# Side-chain swaps in a nanobody designed against LSm3

The target is the U6 snRNA-associated Sm-like protein LSm3, from Dikarya.

Target sequence: MADAVEDAGSVSEPMDLVRLLLDEVVCVKLRGDRELKGRLHAYDSHCNLVLGEVEETIYVVDDEDTEEDDLKTISRKSEMLFVRGDSVVLISPFTRS

Starting nanobody, numbered sequentially along its chain: EVQLVESGGGLVQPGGSLRLSCAASGFTFSDYWMSWVRQAPGKGLEWVATINQDGSGKYYVDSVKGRFTISRDNAKKSLYLQMNSLRAEDTAVYYCARTDFSSEVETLIEQLKHRGQGTLVTVSS

Predicted starting complex, target first:
């Protein structure tokens, strides 16, 4: 049962937790409300990340109608993304059902 | 100015081995992660491997795991790729790239902004 790092902008204690997430699928929240799902291949002490098999789901805002089943989404897939550590707000295990 | 020069490509038979080298200059080599990226004829770019600053973290695309080994020598400012058990699908131009975390998020194409001219590996009988 992995803990999520809250919106603190620091990963010093979470760096120990990030090591436990290596090679696991993670959700990474970035500044500007971007969220990425991918396999954590690497990290460093600055929280730079390398993610593999990455998927970003982008919700399209409907001026009149935003519904769960009818939400318009754009899925962005990348084989590999290189994420700058100062943009990382939260790293957590992916537990979606 | 960042300079990366790849070498060691050539023609080899399936099952053979090659060792690629990349000489780096114009930056503090030991401060950066490094990557190998390849492009097969008429195809898009494919990430092959990445190594962190001191070589303690090495990562590979699944298709090359167990056959390729990335390594670095920070004293010589050099990056290497040992390729064993080569297959026809490994035929590509191989690029050495400095892995950069200067943008919030970078794709593989954006990582090639600092790369060499490439070295051609041809695996054919």
């Amino acid at each position: 049962m992995a803990d999520a790092v809250e919106d603190a902008g620091s990963v010093s204690e979470p760096m120990d937790l990030v090591r436990l997430l290596l090679d696991e699928v993670v959700c990474v929240k970035l500044r500007g409300d971007r969220e990425l799902k991918g396999r954590l291949h690497a990290y460093d002490s600055h929280c730079n990340l390398v993610l593999g098999e990455v998927e970003e789901t982008i919700y399209v805002v409907d001026d009149e109608d935003t519904e769960e089943d009818d939400l318009k989404t754009i899925s962005r897939k990348s084989e590999m993304l290189f994420v700058r550590g100062d943009s990382v707000v939260l790293i957590s295990p992916f537990t979606r059902s | 100015e960042v300079q990366l020069v790849e070498s060691g490509g050539g023609l080899v038979q399936p099952g053979g081995s090659l060792r690629l080298s990349c000489a780096a200059s114009g930056f503090t080599f030991s401060d950066y992660w490094m990557s190998w990226v390849r492009q097969a004829p008429g195809k898009g770019l494919e990430w092959v491997a990445t190594i962190n600053q001191d070589g303690s973290g090495k990562y590979y695309v699944d298709s090359v795991k167990g056959r390729f080994t990335i390594s670095r020598d920070n004293a010589k400012k050099s990056l290497y790729l040992q390729m064993n058990s080569l297959r026809a699908e490994d035929t590509a131009v191989y690029y050495c790239a400095r892995t950069d975390f200067s943008s919030e998020v970078e794709t593989l194409i954006e990582q090639l902004k600092h790369r060499g001219q490439g070295t051609l590996v041809t695996v054919s009988s």

All structures and binding effects described here are computed predictions, and none has been measured.

## 1. Glutamine 111 to valine

Swapping glutamine 111 to valine, in the binder's CDR3 loop, is disfavored by the calculation. Both side chains rest against the target's Phe82, and binder Trp33 gains a contact with target Asn48, so the contacts do not explain the decline. The starting sequence remains the working design.

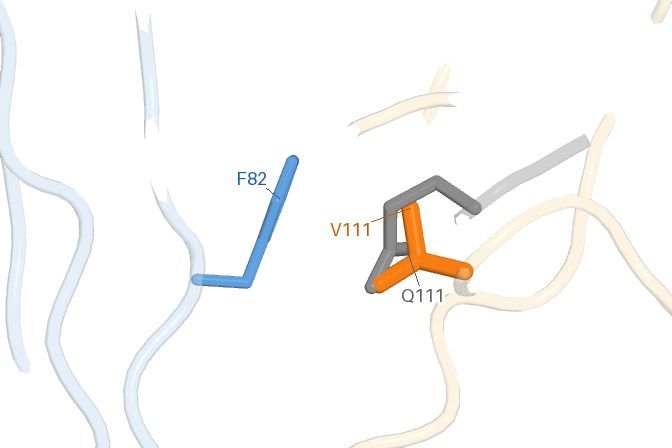
Glutamine 111 to valine beside target Phe82, with the old side chain in gray, the new one in orange and the target in blue. These views use one predicted model apiece and draw its polar contacts as dashes; only those that persist from model to model count as bonds in the text.

## 2. Phenylalanine 101 to valine and glutamate 104 to valine

With phenylalanine 101 to valine and glutamate 104 to valine, both in CDR3, the mutant is expected to be a far weaker binder. In the working design, Phe101 lies against target Asn48, Phe82, Val83 and Arg84, while Glu104 touches target Ser87 and shares a backbone hydrogen bond with Arg84. The mutant cannot be placed reliably on the target. Valine may be too small to replace the ring, but the effects of the swaps cannot be separated.

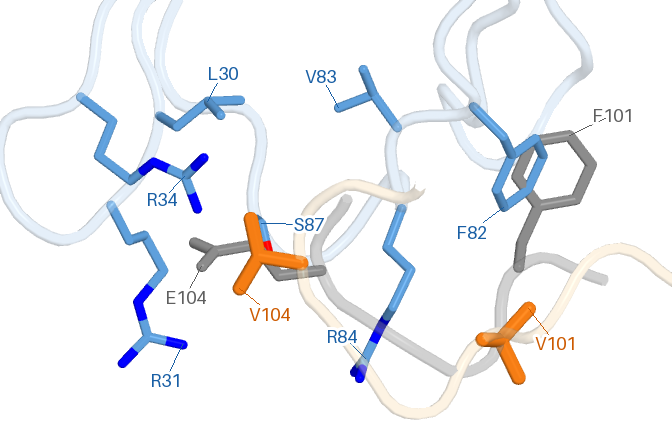
Phenylalanine 101 to valine and glutamate 104 to valine, with target residues including Phe82, Val83, Arg84 and Ser87.

## 3. Tryptophan 33 to tyrosine

The calculation strongly disfavors tryptophan 33 to tyrosine, in CDR1. The tryptophan covers the target strand residues Ala42, Tyr43, Asp44 and Val50, whereas the mutant has no dependable bound arrangement. An aromatic ring alone is apparently not enough here.

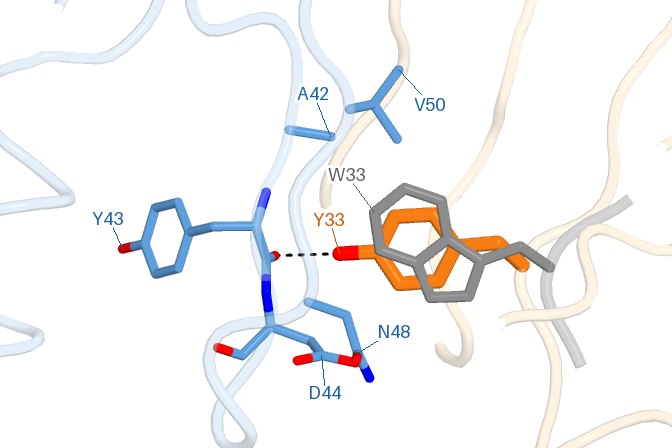
Tryptophan 33 to tyrosine, with target Ala42, Tyr43, Asp44, Asn48 and Val50.

## 4. Phenylalanine 101 to arginine and glutamine 111 to tryptophan

A weaker binder is expected when phenylalanine 101 to arginine accompanies glutamine 111 to tryptophan. Arg101 still meets target Phe82 and forms a hydrogen bond with Arg84 involving the backbone, but lacks the ring's contacts with Asn48 and Val83. Binder residue 111 moves from target Phe82 to Met80, and the nanobody shifts. New contacts from binder Trp33 and Tyr59 apparently do not compensate, though neither swap can be blamed alone.

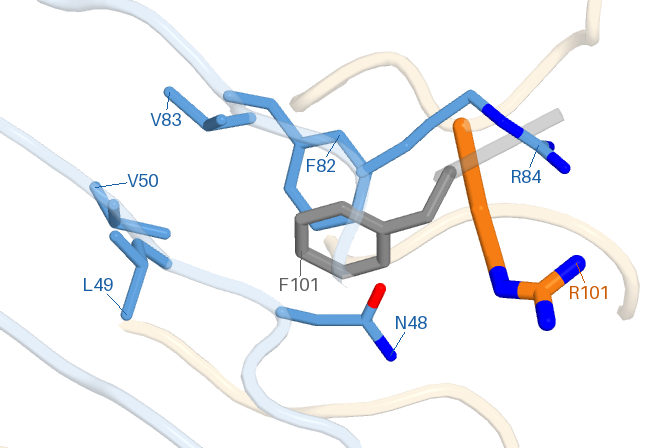
Phenylalanine 101 to arginine, with target residues including Asn48, Phe82, Val83 and Arg84.

## 5. Serine 103 to tryptophan

Serine 103 to tryptophan, in CDR3, is disfavored by the calculation. The serine only grazes target Arg84, while the tryptophan reaches target Arg31. An indole can stack well against arginine, but here the cost of accommodating its bulk may outweigh the added contact.

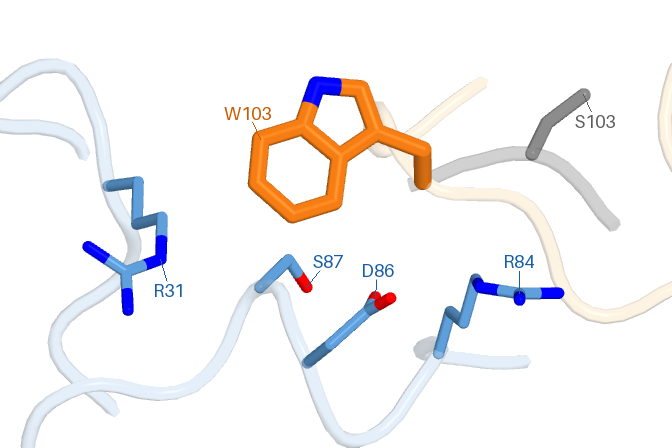
Serine 103 to tryptophan, with target Arg31, Arg84, Asp86 and Ser87.

## 6. Valine 105 to proline

Changing valine 105 to proline, in CDR3, is expected to give a stronger binder, and this mutant becomes the working design. Valine touches target Leu81, whereas proline reaches both Leu81 and Val83 on the same strand. Its nonpolar ring suits these side chains and may also steady the loop.

Elsewhere, binder Tyr59 gains a hydrogen bond to the backbone of target Tyr43, and binder Lys65 forms a salt bridge with target Asp23. There are apparent costs as well: binder Asp62 approaches the like-charged Asp23, Trp33 leaves target Val50, and binder Ser102 and Glu104 lose backbone hydrogen bonds with target Arg84.

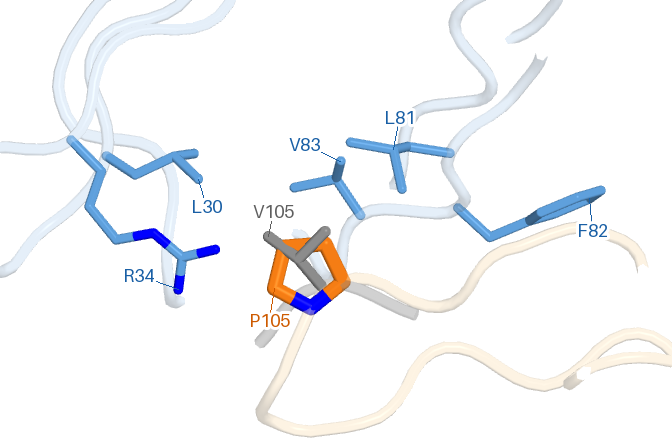
Valine 105 to proline, with target Leu30, Arg34, Leu81, Phe82 and Val83.

## 7. Tyrosine 59 to phenylalanine and threonine 99 to valine

Together, tyrosine 59 to phenylalanine in CDR2 and threonine 99 to valine in CDR3 are disfavored by the calculation. Phe59 keeps the ring contacts with target Leu22, His41 and Ala42, but has no hydroxyl to bond with the Tyr43 backbone. Val99 touches target Phe82 as threonine does. The missing hydrogen bond is a plausible cause, although this mutant does not isolate it.

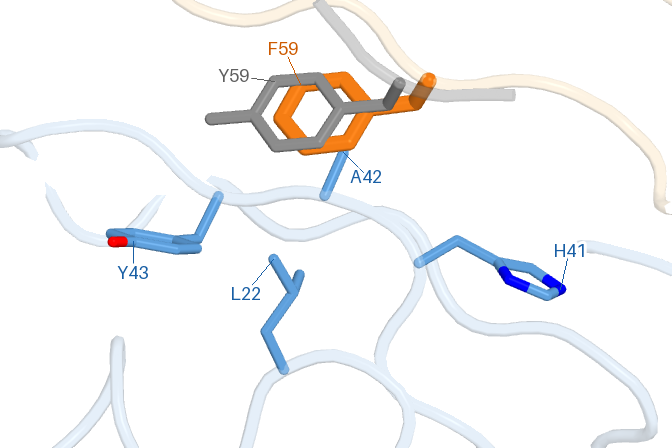
Tyrosine 59 to phenylalanine, with target Leu22, His41, Ala42 and Tyr43.

## 8. Threonine 99 to serine and serine 103 to threonine

The mutant carrying threonine 99 to serine and serine 103 to threonine is expected to be a weaker binder. Ser99 stays against target Phe82, Thr103 meets target Arg84 and Ser87 more fully, and binder Ser102 gains backbone hydrogen bonds with Phe82 and Arg84. Meanwhile, binder Trp33 regains target Val50 but loses Tyr43 and Asp44, including a hydrogen bond to the latter. The losses in CDR1 may outweigh the gains in CDR3.

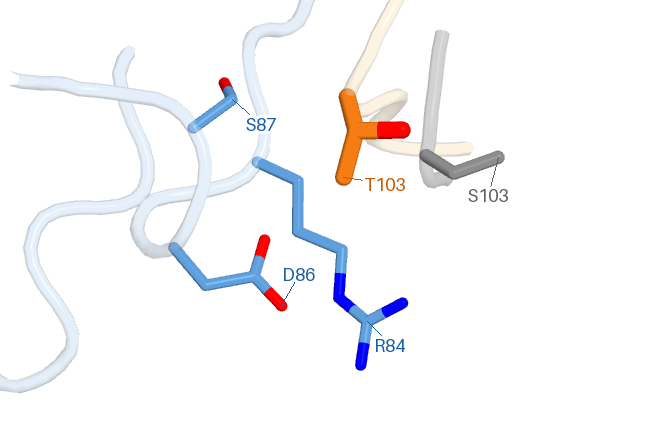
Serine 103 to threonine, with target Arg84, Asp86 and Ser87.

## 9. Tryptophan 33 to aspartate

Tryptophan 33 to aspartate is heavily disfavored by the calculation. The tryptophan lies over target Ala42, Tyr43 and Asp44 and hydrogen-bonds to Asp44, while the mutant yields no trustworthy complex. Aspartate removes nonpolar surface and would put a negative charge near Asp44, both of which probably contribute.

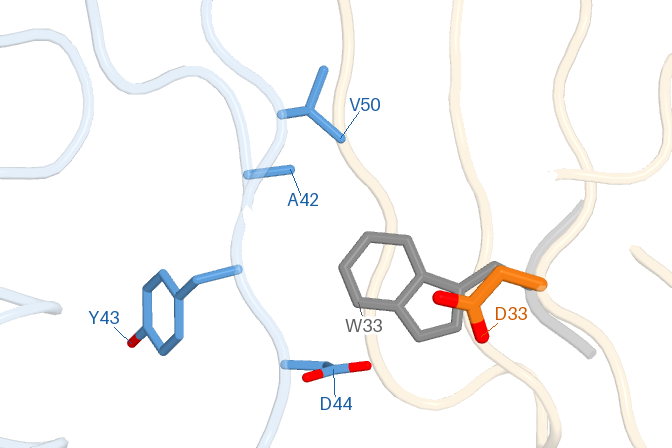
Tryptophan 33 to aspartate, with target Ala42, Tyr43, Asp44 and Val50.

## 10. Tryptophan 33 to isoleucine

Swapping tryptophan 33 to isoleucine is expected to give a much weaker binder. Isoleucine touches target Asp44 but gives up the hydrogen bond and the contacts with Ala42 and Tyr43. Binder Gln53 now meets Asp44 and hydrogen-bonds to it, without rescuing the mutant. Hydrophobic character alone seems insufficient at position 33.

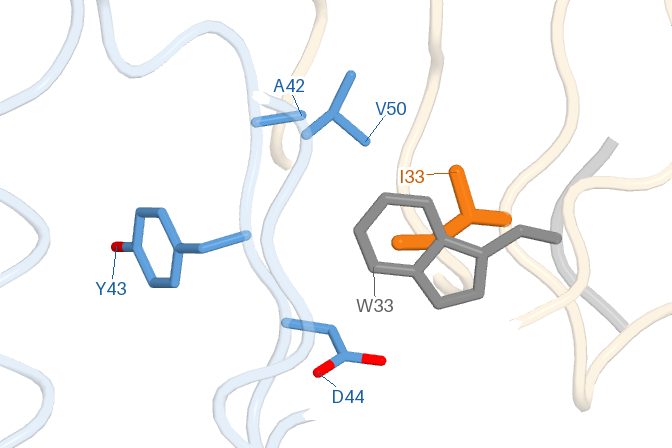
Tryptophan 33 to isoleucine, with target Ala42, Tyr43, Asp44 and Val50.

## 11. Glutamate 106 to leucine

Glutamate 106 to leucine, in CDR3, is favored by the calculation and joins Pro105 in the working design. Either residue makes the same backbone-to-backbone hydrogen bond with target Phe82, so the benefit appears indirect. Binder Phe101 gains a contact with target Leu49, Ser102 pairs its backbone with that of target Arg84, and binder Ser103 also hydrogen-bonds to Arg84. Leucine may help the loop settle along this stretch of the target.

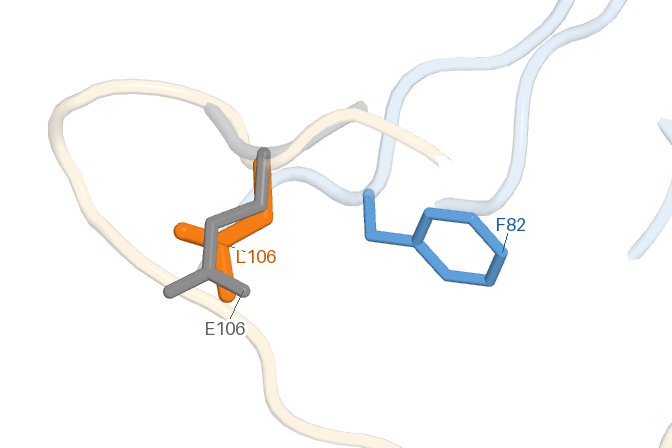
Glutamate 106 to leucine, with target Phe82.

## 12. Phenylalanine 101 to tryptophan and threonine 107 to phenylalanine

Combining phenylalanine 101 to tryptophan with threonine 107 to phenylalanine, both in CDR3, is expected to produce a far weaker binder. Trp101 keeps most of the old contacts but loses target Leu49. Thr107 skims target Met80, Leu81 and Phe82, whereas Phe107 lies against target Arg76.

The binder also loses the hydrogen bond from Ser103 to target Arg84, the salt bridge from Glu104 to target Arg34 and the backbone bond from Leu106 to target Phe82. One or both larger rings may pull the loop out of alignment.

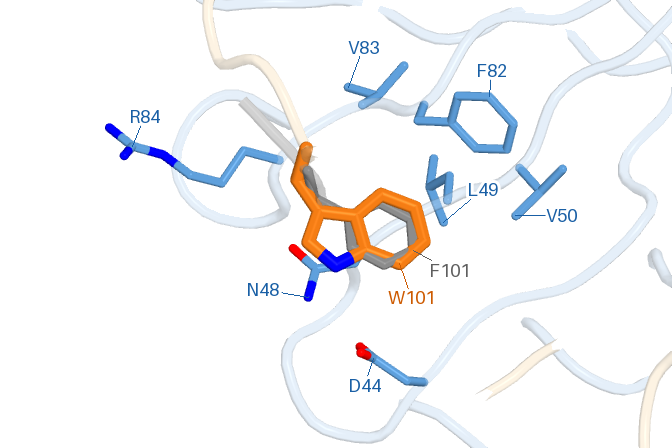
Phenylalanine 101 to tryptophan, with target residues including Asn48, Leu49, Val50 and Phe82.

## 13. Proline 105 to phenylalanine and leucine 106 to tyrosine

Proline 105 to phenylalanine, paired with leucine 106 to tyrosine, is strongly disfavored by the calculation. Phe105 retains target Leu81 and Val83 but trades Leu30 for Arg34, and Tyr106 keeps the backbone bond to target Phe82. Binder Phe101 loses target Leu49 and Val50, while backbone pairing with target Arg84 passes from binder Ser102 to Glu104. Added bulk or the loss of proline's rigidity could underlie this rearrangement.

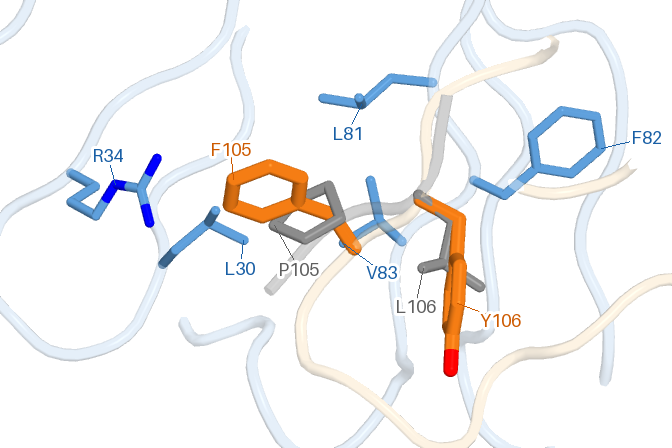
Proline 105 to phenylalanine and leucine 106 to tyrosine, with target Leu30, Arg34, Leu81, Phe82 and Val83.

## 14. Leucine 112 to methionine

With leucine 112 to methionine, in CDR3, predicted binding is essentially unchanged. Neither side chain makes lasting contact with the target, which fits the neutral result. The working design keeps leucine.

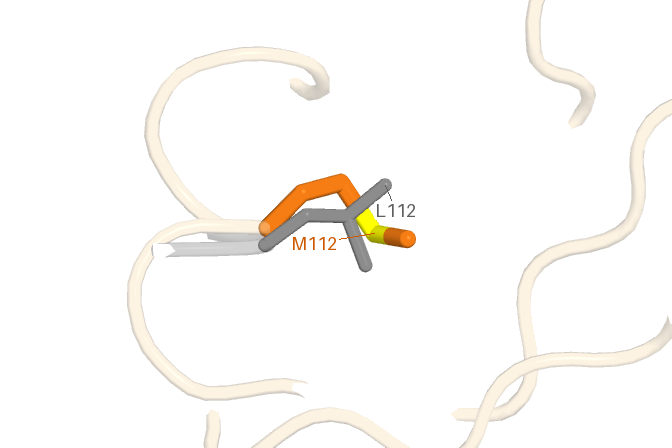
Leucine 112 to methionine, with no target residue near enough to be drawn.

## 15. Tryptophan 33 to methionine and glutamine 111 to alanine

The mutant with tryptophan 33 to methionine and glutamine 111 to alanine is expected to be a stronger binder, and both swaps enter the working design. Met33 touches target Asp44 without the tryptophan's hydrogen bond or its contacts with Ala42 and Tyr43. Binder Gln53 takes up contact and hydrogen bonding with Asp44, and binder Tyr59 settles against Tyr43. Ala111 still meets target Phe82, while binder Phe101 loses target Leu49.

Isoleucine at 33 produces much the same contacts and fares far worse, so these do not explain the gain. Methionine's flexible, unbranched chain may fit better, alanine may ease the fit beside Phe82, or both may contribute.

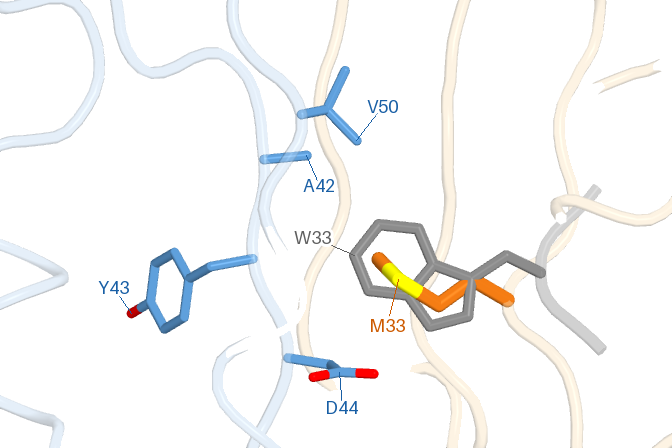
Tryptophan 33 to methionine, with target Ala42, Tyr43, Asp44 and Val50.

## 16. Alanine 111 to valine

Alanine 111 to valine is disfavored by the calculation. Both residues touch target Phe82, and no change in contacts accounts for the difference. Since valine also fares worse than glutamine here, branching next to the backbone is a likelier problem than size alone.

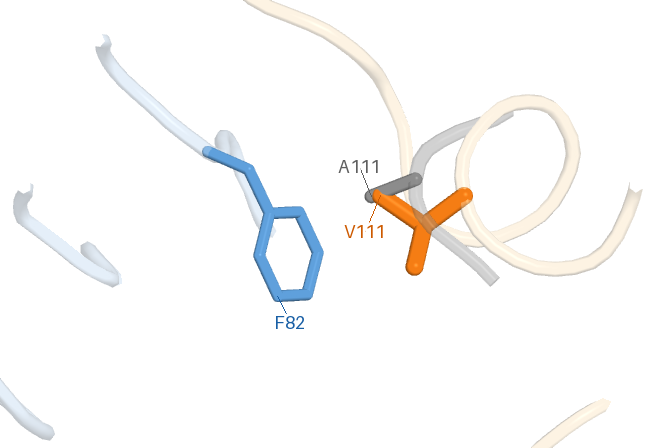
Alanine 111 to valine, with target Phe82.

## 17. Tyrosine 59 to isoleucine

After the swap of tyrosine 59 to isoleucine, a much weaker binder is expected. Tyrosine spans target Leu22, His41, Ala42 and Tyr43 and hydrogen-bonds to the Tyr43 backbone. Isoleucine retains only His41, presumably because it lacks both the reach of the ring and the hydroxyl at its tip.

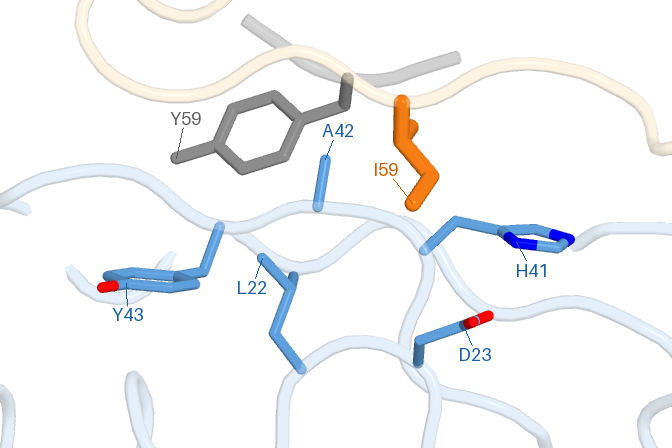
Tyrosine 59 to isoleucine, with target Leu22, Asp23, His41, Ala42 and Tyr43.

## 18. Tyrosine 59 to arginine

Changing tyrosine 59 to arginine is disfavored by the calculation, so tyrosine stays. Arginine reaches target Leu22 and Ala42, forms a salt bridge with Asp23 and hydrogen-bonds to the His41 backbone, but no longer engages Tyr43. Its length and polar tip may explain why it costs less than isoleucine, although the flat phenol ring seems to suit this surface better.

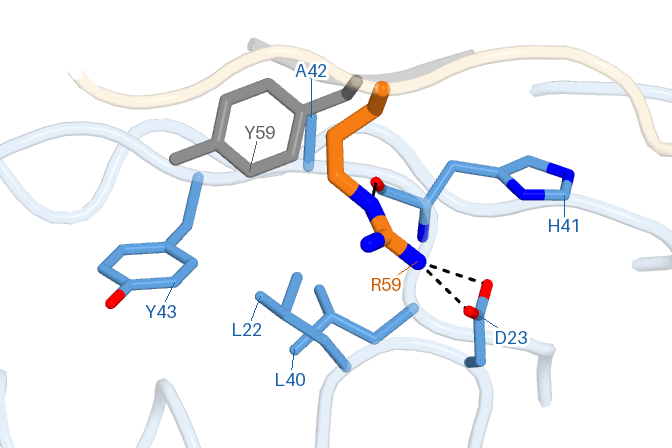
Tyrosine 59 to arginine, with target residues including Leu22, Asp23, His41, Ala42 and Tyr43.

## The resulting design and what LSm3 asks of a binder

The best design is mutant 15, which is expected to be a far stronger binder than the starting nanobody. It carries tryptophan 33 to methionine, valine 105 to proline, glutamate 106 to leucine and glutamine 111 to alanine.

Final sequence: EVQLVESGGGLVQPGGSLRLSCAASGFTFSDYMMSWVRQAPGKGLEWVATINQDGSGKYYVDSVKGRFTISRDNAKKSLYLQMNSLRAEDTAVYYCARTDFSSEPLTLIEALKHRGQGTLVTVSS

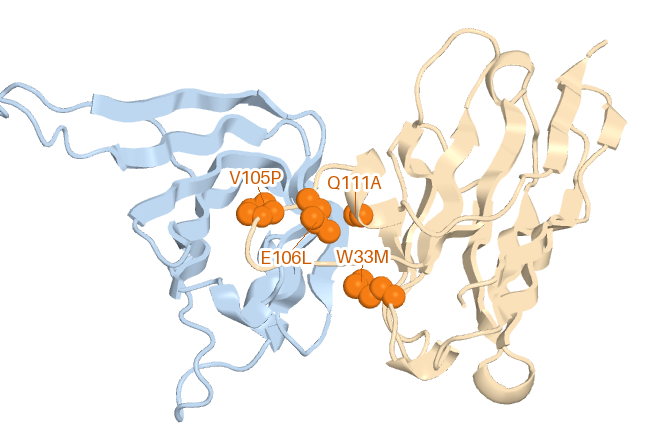
The whole final complex, with the target in pale blue, the binder in pale orange and the side chains that differ from the start as orange spheres.

The predictions favor a CDR3 that follows the target from Leu81 to Arg84, with backbone hydrogen bonds from binder Ser102 to target Arg84 and from binder Leu106 to target Phe82. They favor phenylalanine at 101, proline at 105 against target Leu30, Leu81 and Val83, and leucine over glutamate at 106. Binder Thr99, Leu108 and Ala111 also gather around Phe82, while Ser103 and Glu104 add polar links to target Asp86 and Arg34, respectively.

Along target His41 to Asp44, the predictions favor tyrosine at binder position 59, probably for both its ring and its hydroxyl. Methionine at 33, with binder Gln53 bonding to target Asp44, is supported only in combination with alanine at 111. The framework adds salt bridges from Asp62 to target Arg39 and from Lys65 to target Asp23.

The calculation disfavors tyrosine, aspartate or isoleucine at 33, isoleucine or arginine at 59, and valine at 111. Every mutant that replaces Phe101 or brings a new aromatic residue into CDR3 is also disfavored, though most of these carry paired swaps. On this target, preserving the loop's backbone fit appears more useful than adding bulk.